# Side-chain replacements in an antibody Fv against a DUF4326 protein

The target was a DUF4326 domain-containing protein from Streptomyces, possibly represented here by a single domain.

Target sequence: MQRRRTKGWSAPLDAEDRKPTYVGRGTPFGNPWAVTRTTIGTGWAVQWAGHANQHKPSGVNDSIPANDQRDAHALAVEMYGTWVHAHPALLDRIRRDLVGRDLMCWCAEPLPCHVDTLLTLANPKEAS

Starting antibody Fv: VH: QVQLVQSGAEVKKPGASVKVSCKASGYTFTYYLIHWVRQAPGQGLEWMGRINFDIGIIKYAPRLQDRVTMTRDTSTSTVYMELSSLRSEDTAVYYCARGNPFRGPELDVWGQGTTVTVSS VL: DVVMTQSPLSLPVTLGQPASISCKSSQSLLDSNGNTFLNWFQQRPGQSPRRLIYKASNRASGVPDRFSGSGSGTDFTLKISRVEAEDVGVYYCMQNFSYPLTFGQGTRLEIK

Predicted starting complex, target first:
């Protein structure tokens, strides 16, 4: 199985002639925690941005400050992992629907992205 | 009610390593970080790093990142902190403390502390 | 790193009198949603630290109401309205706005 990170529009098909699965915001697999710019502090934070039918976990802040852009993306990915771990139905859906698939989102390639979390969860113990 | 119970005191020589354990007793919930904080004799508190117990992601204090390793064992509800290349200035009480990855209340439960003495 | 500076470092107090401890951060601990990432801890002699205050002004569970926290931005205060004998110990402020987490130097409260 081949892991991919795909930006924007048309991407190559996999070995089984399938399109990559979009896993960004607006899908069940999207990260409800978004990297945002702020006018105070370091200029970077992670903000709850879940859909109306998603509920922010009880007892957590709406926004978490980050040290810089890369740290904000790493933090958002960590919060995504914790989110999925707390939602067994979502974890089951990841394992069922995303196994062996190329994944696509809008995240910039050098920055941490929840796509890597999804690839790991969908394909346990797979190398390369 | 959660308690953090740490391993016993250690005496080490310079250049050795020490591994301190921190076991959560009671029920461990999702959304917990385990932090490590040390206190040299007569000194203040120094944060060493933390591990996300649920998913194993770690942040180390930059001053210690080359010498500290944190691991966890989910089957025993235990976190480990290992400090290598020990020096006399690493003599301290080492605490584990519970935190929240979403930066809610931090360090709300503390272990009893583990005294590590580094002497020749 | 965010530097946390406490004053005074030593605070002798008469039983029953108020006490006040100042903490200053080298940068604002206020986020864009109005949360303040400042905490206060008490360490009694020979014991582990105990959380007193989180988010600058919220008392942790089980903390007596004679303890209160205030401030925002970079200037923070812990107050004890009537010092009791059990309040002897060292008090630390801590910021969790950014990693690494950093503590003030500590304020030793003693009964004179």

The site combined a helical face, from Asp71 to Ala86, with neighbouring strands and loops, including Trp33, Ile40 and the stretch from Pro57 to Asn67. Target residues carry no prefix, while H: and L: mark the antibody's heavy and light chains, each numbered sequentially.

All structures and outcomes here came from computation, so the rankings reflect predicted interfaces rather than measured affinities. Each candidate was compared with the parent sequence, the best design up to that point.

## H:Arg103 to Thr and L:Asn33 to Asp

With H:Arg103 changed to Thr and L:Asn33 to Asp, computed binding went down sharply. In CDR-H3, the arginine had rested against Ile64 and made backbone hydrogen bonds with Asn61 and Pro65. The CDR-L1 asparagine had only grazed Gln47, Asp62 and Ser63. The candidate could not be placed reliably on the target, so contacts could not explain the loss.

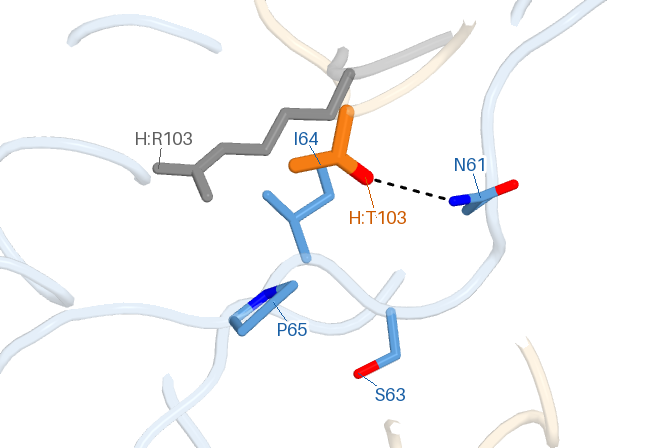
H:Arg103 to Thr near Asn61, Ile64 and Pro65, with the old side chain gray, the new one orange and target residues blue. Each close-up shows one of several predicted models, with close polar atoms joined by dashes; the discussion ignores those that don't recur across predictions.

## H:Arg103 to Ser and L:Leu30 to Tyr

The candidate carrying H:Arg103 to Ser and L:Leu30 to Tyr scored about level with the parent sequence and was not kept. Serine traded the arginine's contacts for a hydrogen bond to the Gly59 backbone, and tyrosine settled against Ile40. Nearby, H:Phe102 left Trp33 but gained a backbone hydrogen bond with Asn61. Gains and losses may have cancelled.

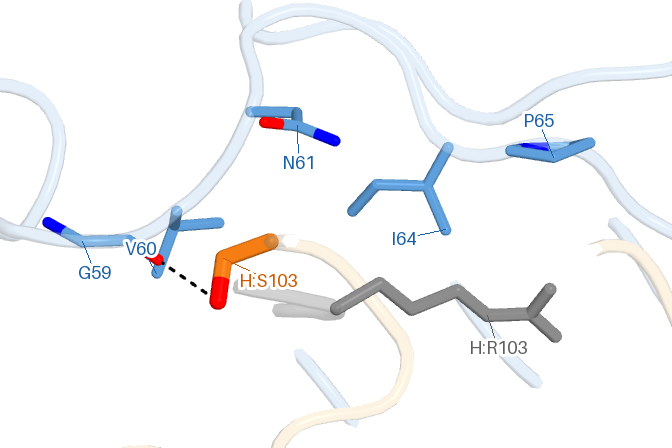
H:Arg103 to Ser beside Gly59, Asn61, Ile64 and Pro65.

## H:Thr30 to Leu and L:Lys55 to Tyr

Changing H:Thr30 to Leu and L:Lys55 to Tyr gave a candidate predicted to bind worse. Leucine lost the threonine's contact with Ala86, while tyrosine, like the lysine, hydrogen-bonded to Asn61. New contacts elsewhere, including a salt bridge from H:Arg103 to Asp71, evidently did not compensate. Neither replacement could be blamed alone, and both were dropped.

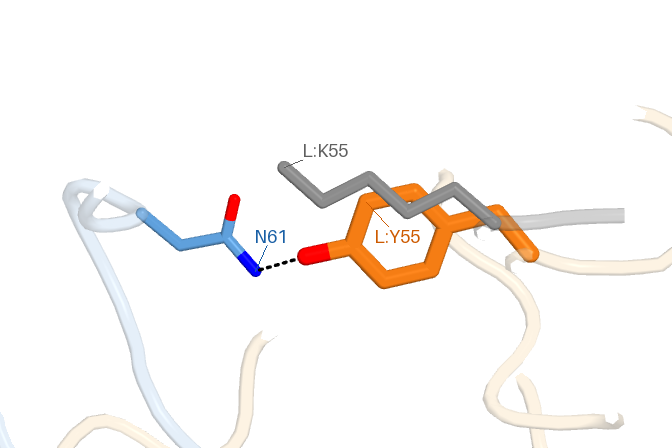
L:Lys55 to Tyr next to Asn61.

## L:Asp31 to Ala and L:Tyr99 to Lys

The pairing of L:Asp31 to Ala with L:Tyr99 to Lys scored far below the parent sequence. The aspartate had brushed Ile40 and Ser63, and the CDR-L3 tyrosine had made a backbone hydrogen bond to Asn67. No trustworthy model of the new complex emerged, leaving the cause open.

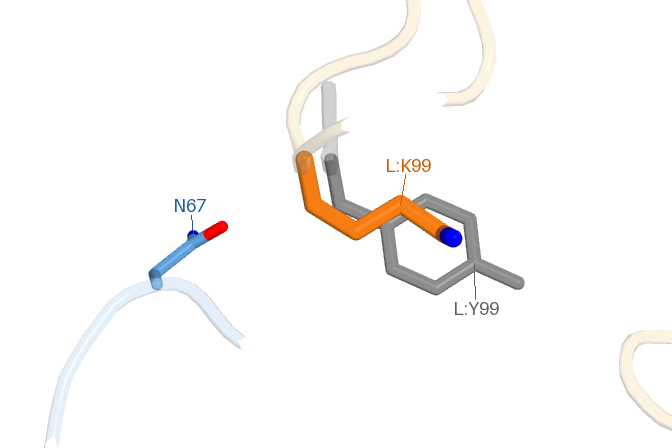
L:Tyr99 to Lys next to Asn67.

## L:Ser98 to Val

The single replacement L:Ser98 to Val was predicted to bind better. Serine in this CDR-L3 position had hardly reached Asn67, whereas valine packed against it. The branched side chain probably filled a little space at the edge of the interface. Valine entered the parent sequence.

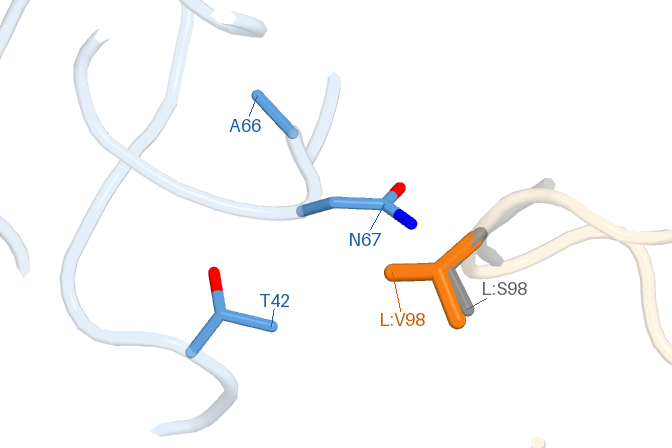
L:Ser98 to Val with Thr42, Ala66 and Asn67.

## H:Tyr31 to Gly and H:Ile57 to Val

After H:Tyr31 to Gly and H:Ile57 to Val, computed binding went up, and both were carried forward. The CDR-H1 tyrosine had lain against Pro57, Thr82 and Ala86, but glycine made no lasting contact. Valine preserved the isoleucine's packing against Glu78. These contacts did not account for the gain, which could not be assigned to either replacement.

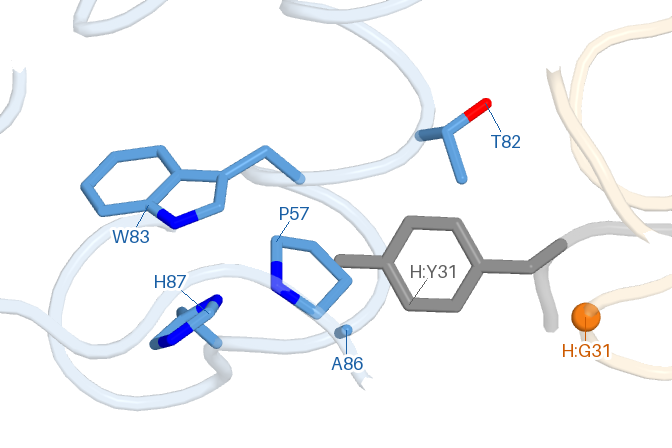
H:Tyr31 to Gly near Pro57, Thr82 and Ala86.

## H:Phe102 to Val and H:Arg103 to Gln

A candidate with H:Phe102 to Val and H:Arg103 to Gln scored below the parent sequence and was discarded. Phenylalanine had spanned Val60, Ile64, Leu75, Glu78, Met79 and Thr82, of which valine reached only Ile64 and Met79. Glutamine touched Ile64 without the arginine's hydrogen bonds. Poorer coverage of a largely hydrophobic patch was a plausible cause, though not an isolated one.

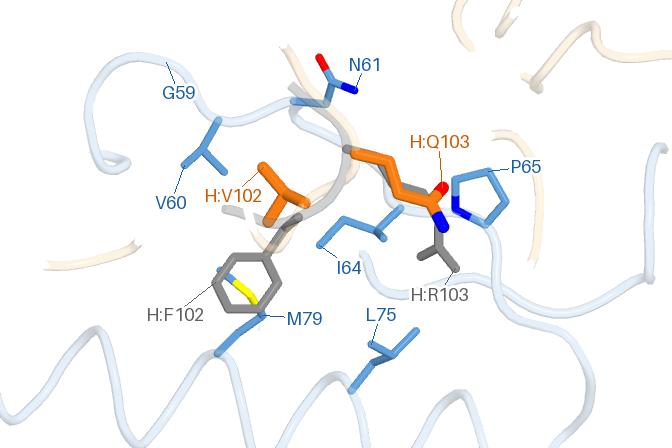
H:Phe102 to Val and H:Arg103 to Gln among Val60, Asn61, Ile64 and Met79.

## L:Asn33 to Asp and L:Val98 to Ser

Together, L:Asn33 to Asp and L:Val98 to Ser sent computed binding down, so the parent sequence stood. Unlike the loosely engaged asparagine, aspartate hydrogen-bonded to the Ser63 backbone, but it also put a negative charge beside Asp62. Serine gave up the packing against Asn67, a likely contributor given the earlier gain from valine.

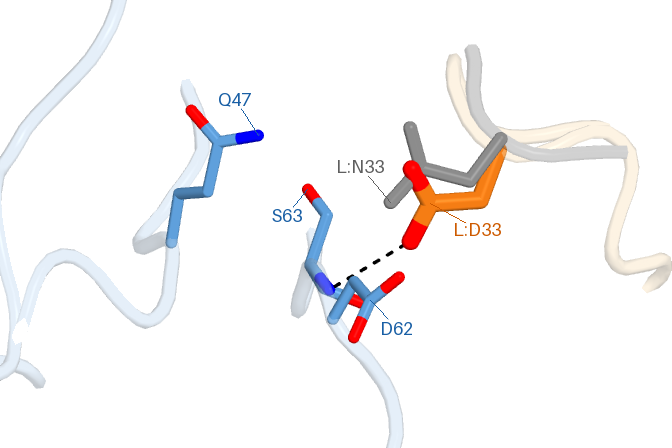
L:Asn33 to Asp near Gln47, Asp62 and Ser63.

## H:Ile55 to Asn

With H:Ile55 changed to Asn, the Fv was predicted to bind worse. The CDR-H2 isoleucine had covered Glu78 and Gly81, whereas asparagine hydrogen-bonded to the Glu78 backbone. Glycine leaves a shallow hollow on a helix, which probably suited a nonpolar side chain better than an amide that must shed water. Isoleucine stayed.

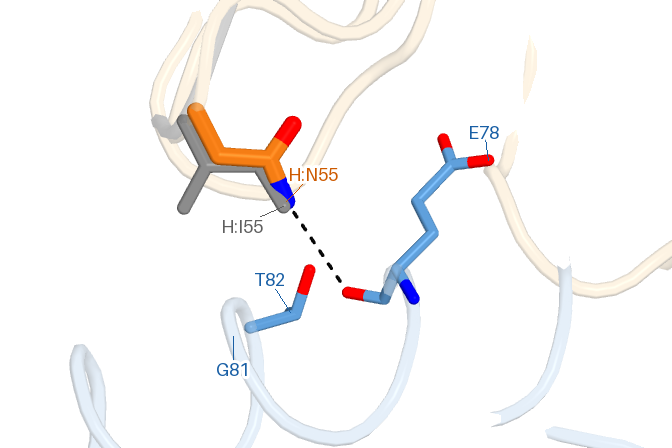
H:Ile55 to Asn beside Glu78, Gly81 and Thr82.

## L:Asn33 to Asp

On its own, L:Asn33 to Asp left computed binding about unchanged and was not adopted. Glancing contacts again gave way to a hydrogen bond with the Ser63 backbone, perhaps offset by repulsion from Asp62. This pointed to L:Val98 to Ser as the costly replacement when the two were combined.

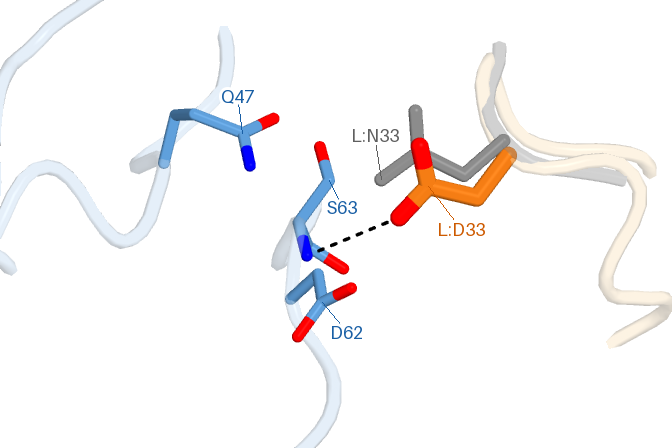
L:Asn33 to Asp with Gln47, Asp62 and Ser63.

## H:Asp54 to Ile and H:Pro101 to Leu

The candidate combining H:Asp54 to Ile and H:Pro101 to Leu scored above the parent sequence and took its place. Isoleucine lay against His85, as aspartate had. Proline had only skimmed Gly59 and Val60, but leucine reached Glu78, Met79 and Thr82. More nonpolar surface against the helix may explain the gain, although the credit belonged to the pair.

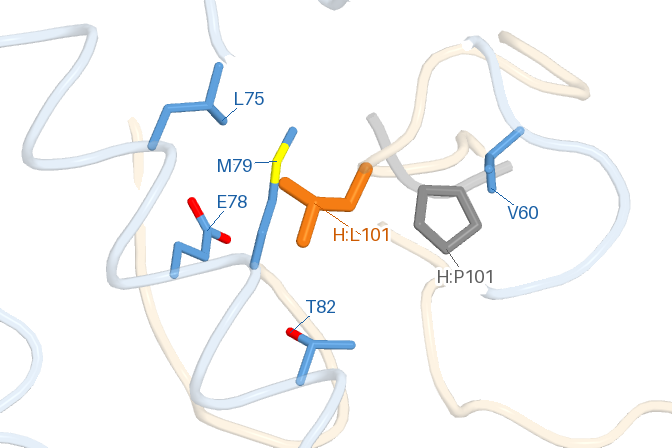
H:Pro101 to Leu near Val60, Glu78, Met79 and Thr82.

## H:Val57 to His and L:Asp31 to Trp

With H:Val57 to His and L:Asp31 to Trp, the Fv was predicted to bind about as well as before. Histidine maintained the Glu78 contact. Tryptophan reached much further than aspartate, spreading over Thr38, Ile40, Ala45 and Ser63 to Pro65 and hydrogen-bonding to Ser63. However, H:Asn52 and H:Leu101 lost contacts with Thr82, and H:Ile55 with Glu78, which may have offset this. Neither replacement was kept.

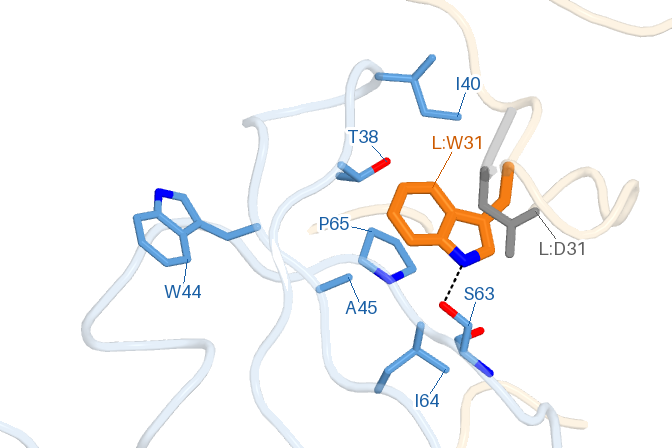
L:Asp31 to Trp among Thr38, Ile40, Ser63 and Pro65.

## H:Arg103 to Tyr and L:Ser32 to Val

Changing H:Arg103 to Tyr and L:Ser32 to Val made little difference to computed binding, and the parent sequence remained. Tyrosine leaned on Gly59 in place of the arginine's partners, Asn61, Ile64 and Pro65. Valine firmed up the serine's faint contacts with Thr38 and Ile40, possibly balancing the exchange.

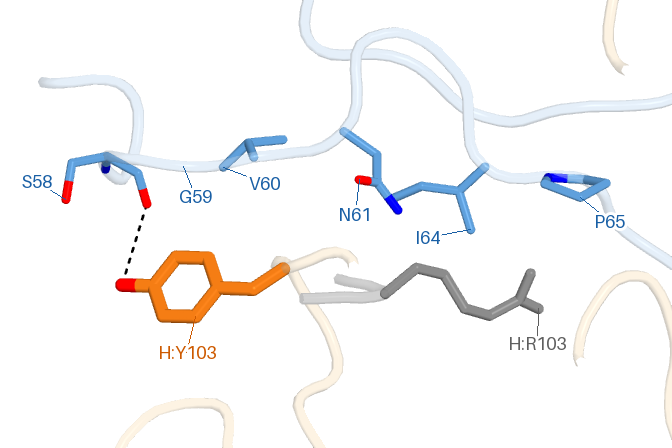
H:Arg103 to Tyr near Gly59, Asn61, Ile64 and Pro65.

## H:Val57 to Asn and L:Asn33 to His

The replacements H:Val57 to Asn and L:Asn33 to His scored on a par with the parent sequence and were set aside. The new asparagine met Glu78 as valine had, suggesting a tolerant position. Histidine turned a marginal contact with Ser63 into packing, without apparent net benefit.

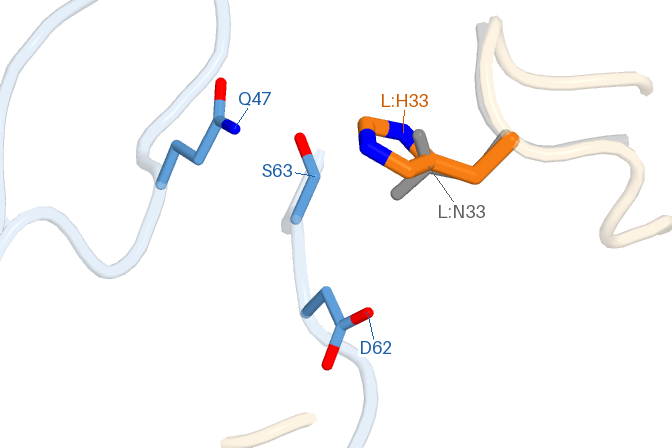
L:Asn33 to His beside Gln47, Asp62 and Ser63.

## H:Arg103 to Ser and L:Val98 to Ser

Under H:Arg103 to Ser and L:Val98 to Ser, computed binding held roughly steady, and the parent sequence was retained. H:Ser103 kept the backbone hydrogen bond to Asn61 but lost Ile64 and Pro65, while L:Ser98 drew back from Asn67. New contacts of H:Phe102 with Trp83 and L:Asn33 with Asp62 may have compensated. The value of L:Val98 thus seemed to depend on context.

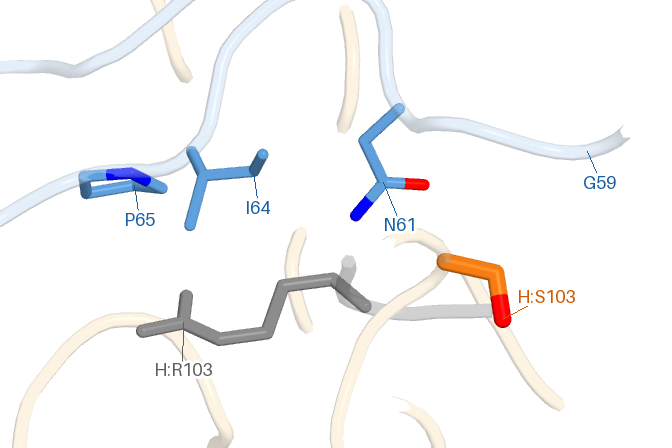
H:Arg103 to Ser with Gly59, Asn61, Ile64 and Pro65.

## H:Phe102 to Leu and L:Tyr99 to Asn

The candidate with H:Phe102 to Leu and L:Tyr99 to Asn scored much like the parent sequence and did not displace it. Leucine retained Trp33, Val60 and Met79 and exchanged Pro57 for Ile64, suggesting that an aromatic ring was dispensable. Asparagine preserved the hydrogen bond to Asn67, as a backbone interaction allows.

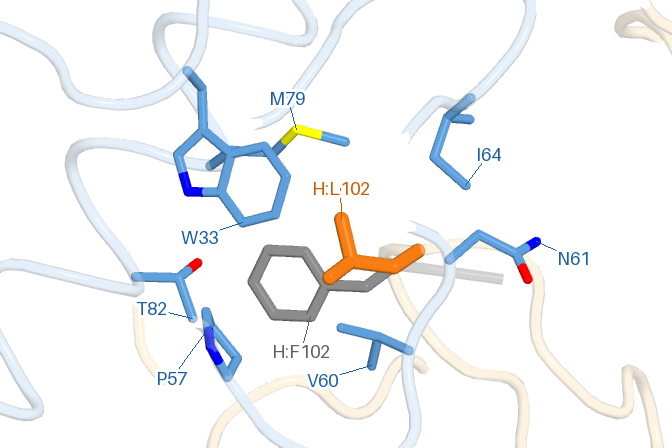
H:Phe102 to Leu among Trp33, Val60, Ile64 and Met79.

## The resulting design and the target's preferences

Best design overall: VH: QVQLVQSGAEVKKPGASVKVSCKASGYTFTGYLIHWVRQAPGQGLEWMGRINFIIGVIKYAPRLQDRVTMTRDTSTSTVYMELSSLRSEDTAVYYCARGNLFRGPELDVWGQGTTVTVSS VL: DVVMTQSPLSLPVTLGQPASISCKSSQSLLDSNGNTFLNWFQQRPGQSPRRLIYKASNRASGVPDRFSGSGSGTDFTLKISRVEAEDVGVYYCMQNFVYPLTFGQGTRLEIK

This Fv carried H:Tyr31 to Gly, H:Asp54 to Ile, H:Ile57 to Val, H:Pro101 to Leu and L:Ser98 to Val. It was predicted to bind far better than the start, with a confidently modelled interface.

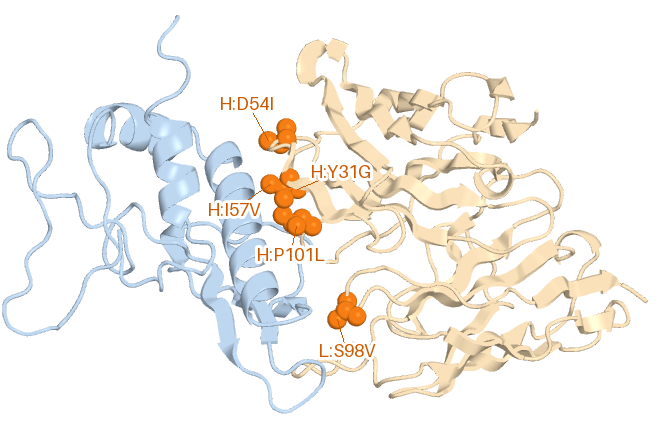
The whole final complex, with the target pale blue, the binder pale orange and side chains that differ from the start as orange spheres.

The predictions favored nonpolar side chains along the helix: H:Ile55 over Gly81, and the jointly introduced H:Ile54 and H:Leu101. A sizeable hydrophobic residue at H:102, Phe or Leu, suited the patch around Val60 and Met79, and L:Val98 helped against Asn67 in some backgrounds.

Around these lay salt bridges from H:Arg50 to Glu78 and H:Lys59 to Asp71, hydrogen bonds from H:Asn52 to Glu78 and Thr82, and the rings of L:Phe37 and L:Phe97 against Pro65. None of these was varied, so their importance was inferred from the models alone. H:57, H:103 and L:33 each accepted several side chains, and extra CDR-L1 contacts brought no net gain.

The predictions argued against the polar asparagine at H:55. They also advised caution with Leu at H:30, Val at H:102, Thr or Gln at H:103, Ala at L:31, Tyr at L:55 and Lys at L:99, although each was tested only within a lower-scoring pair.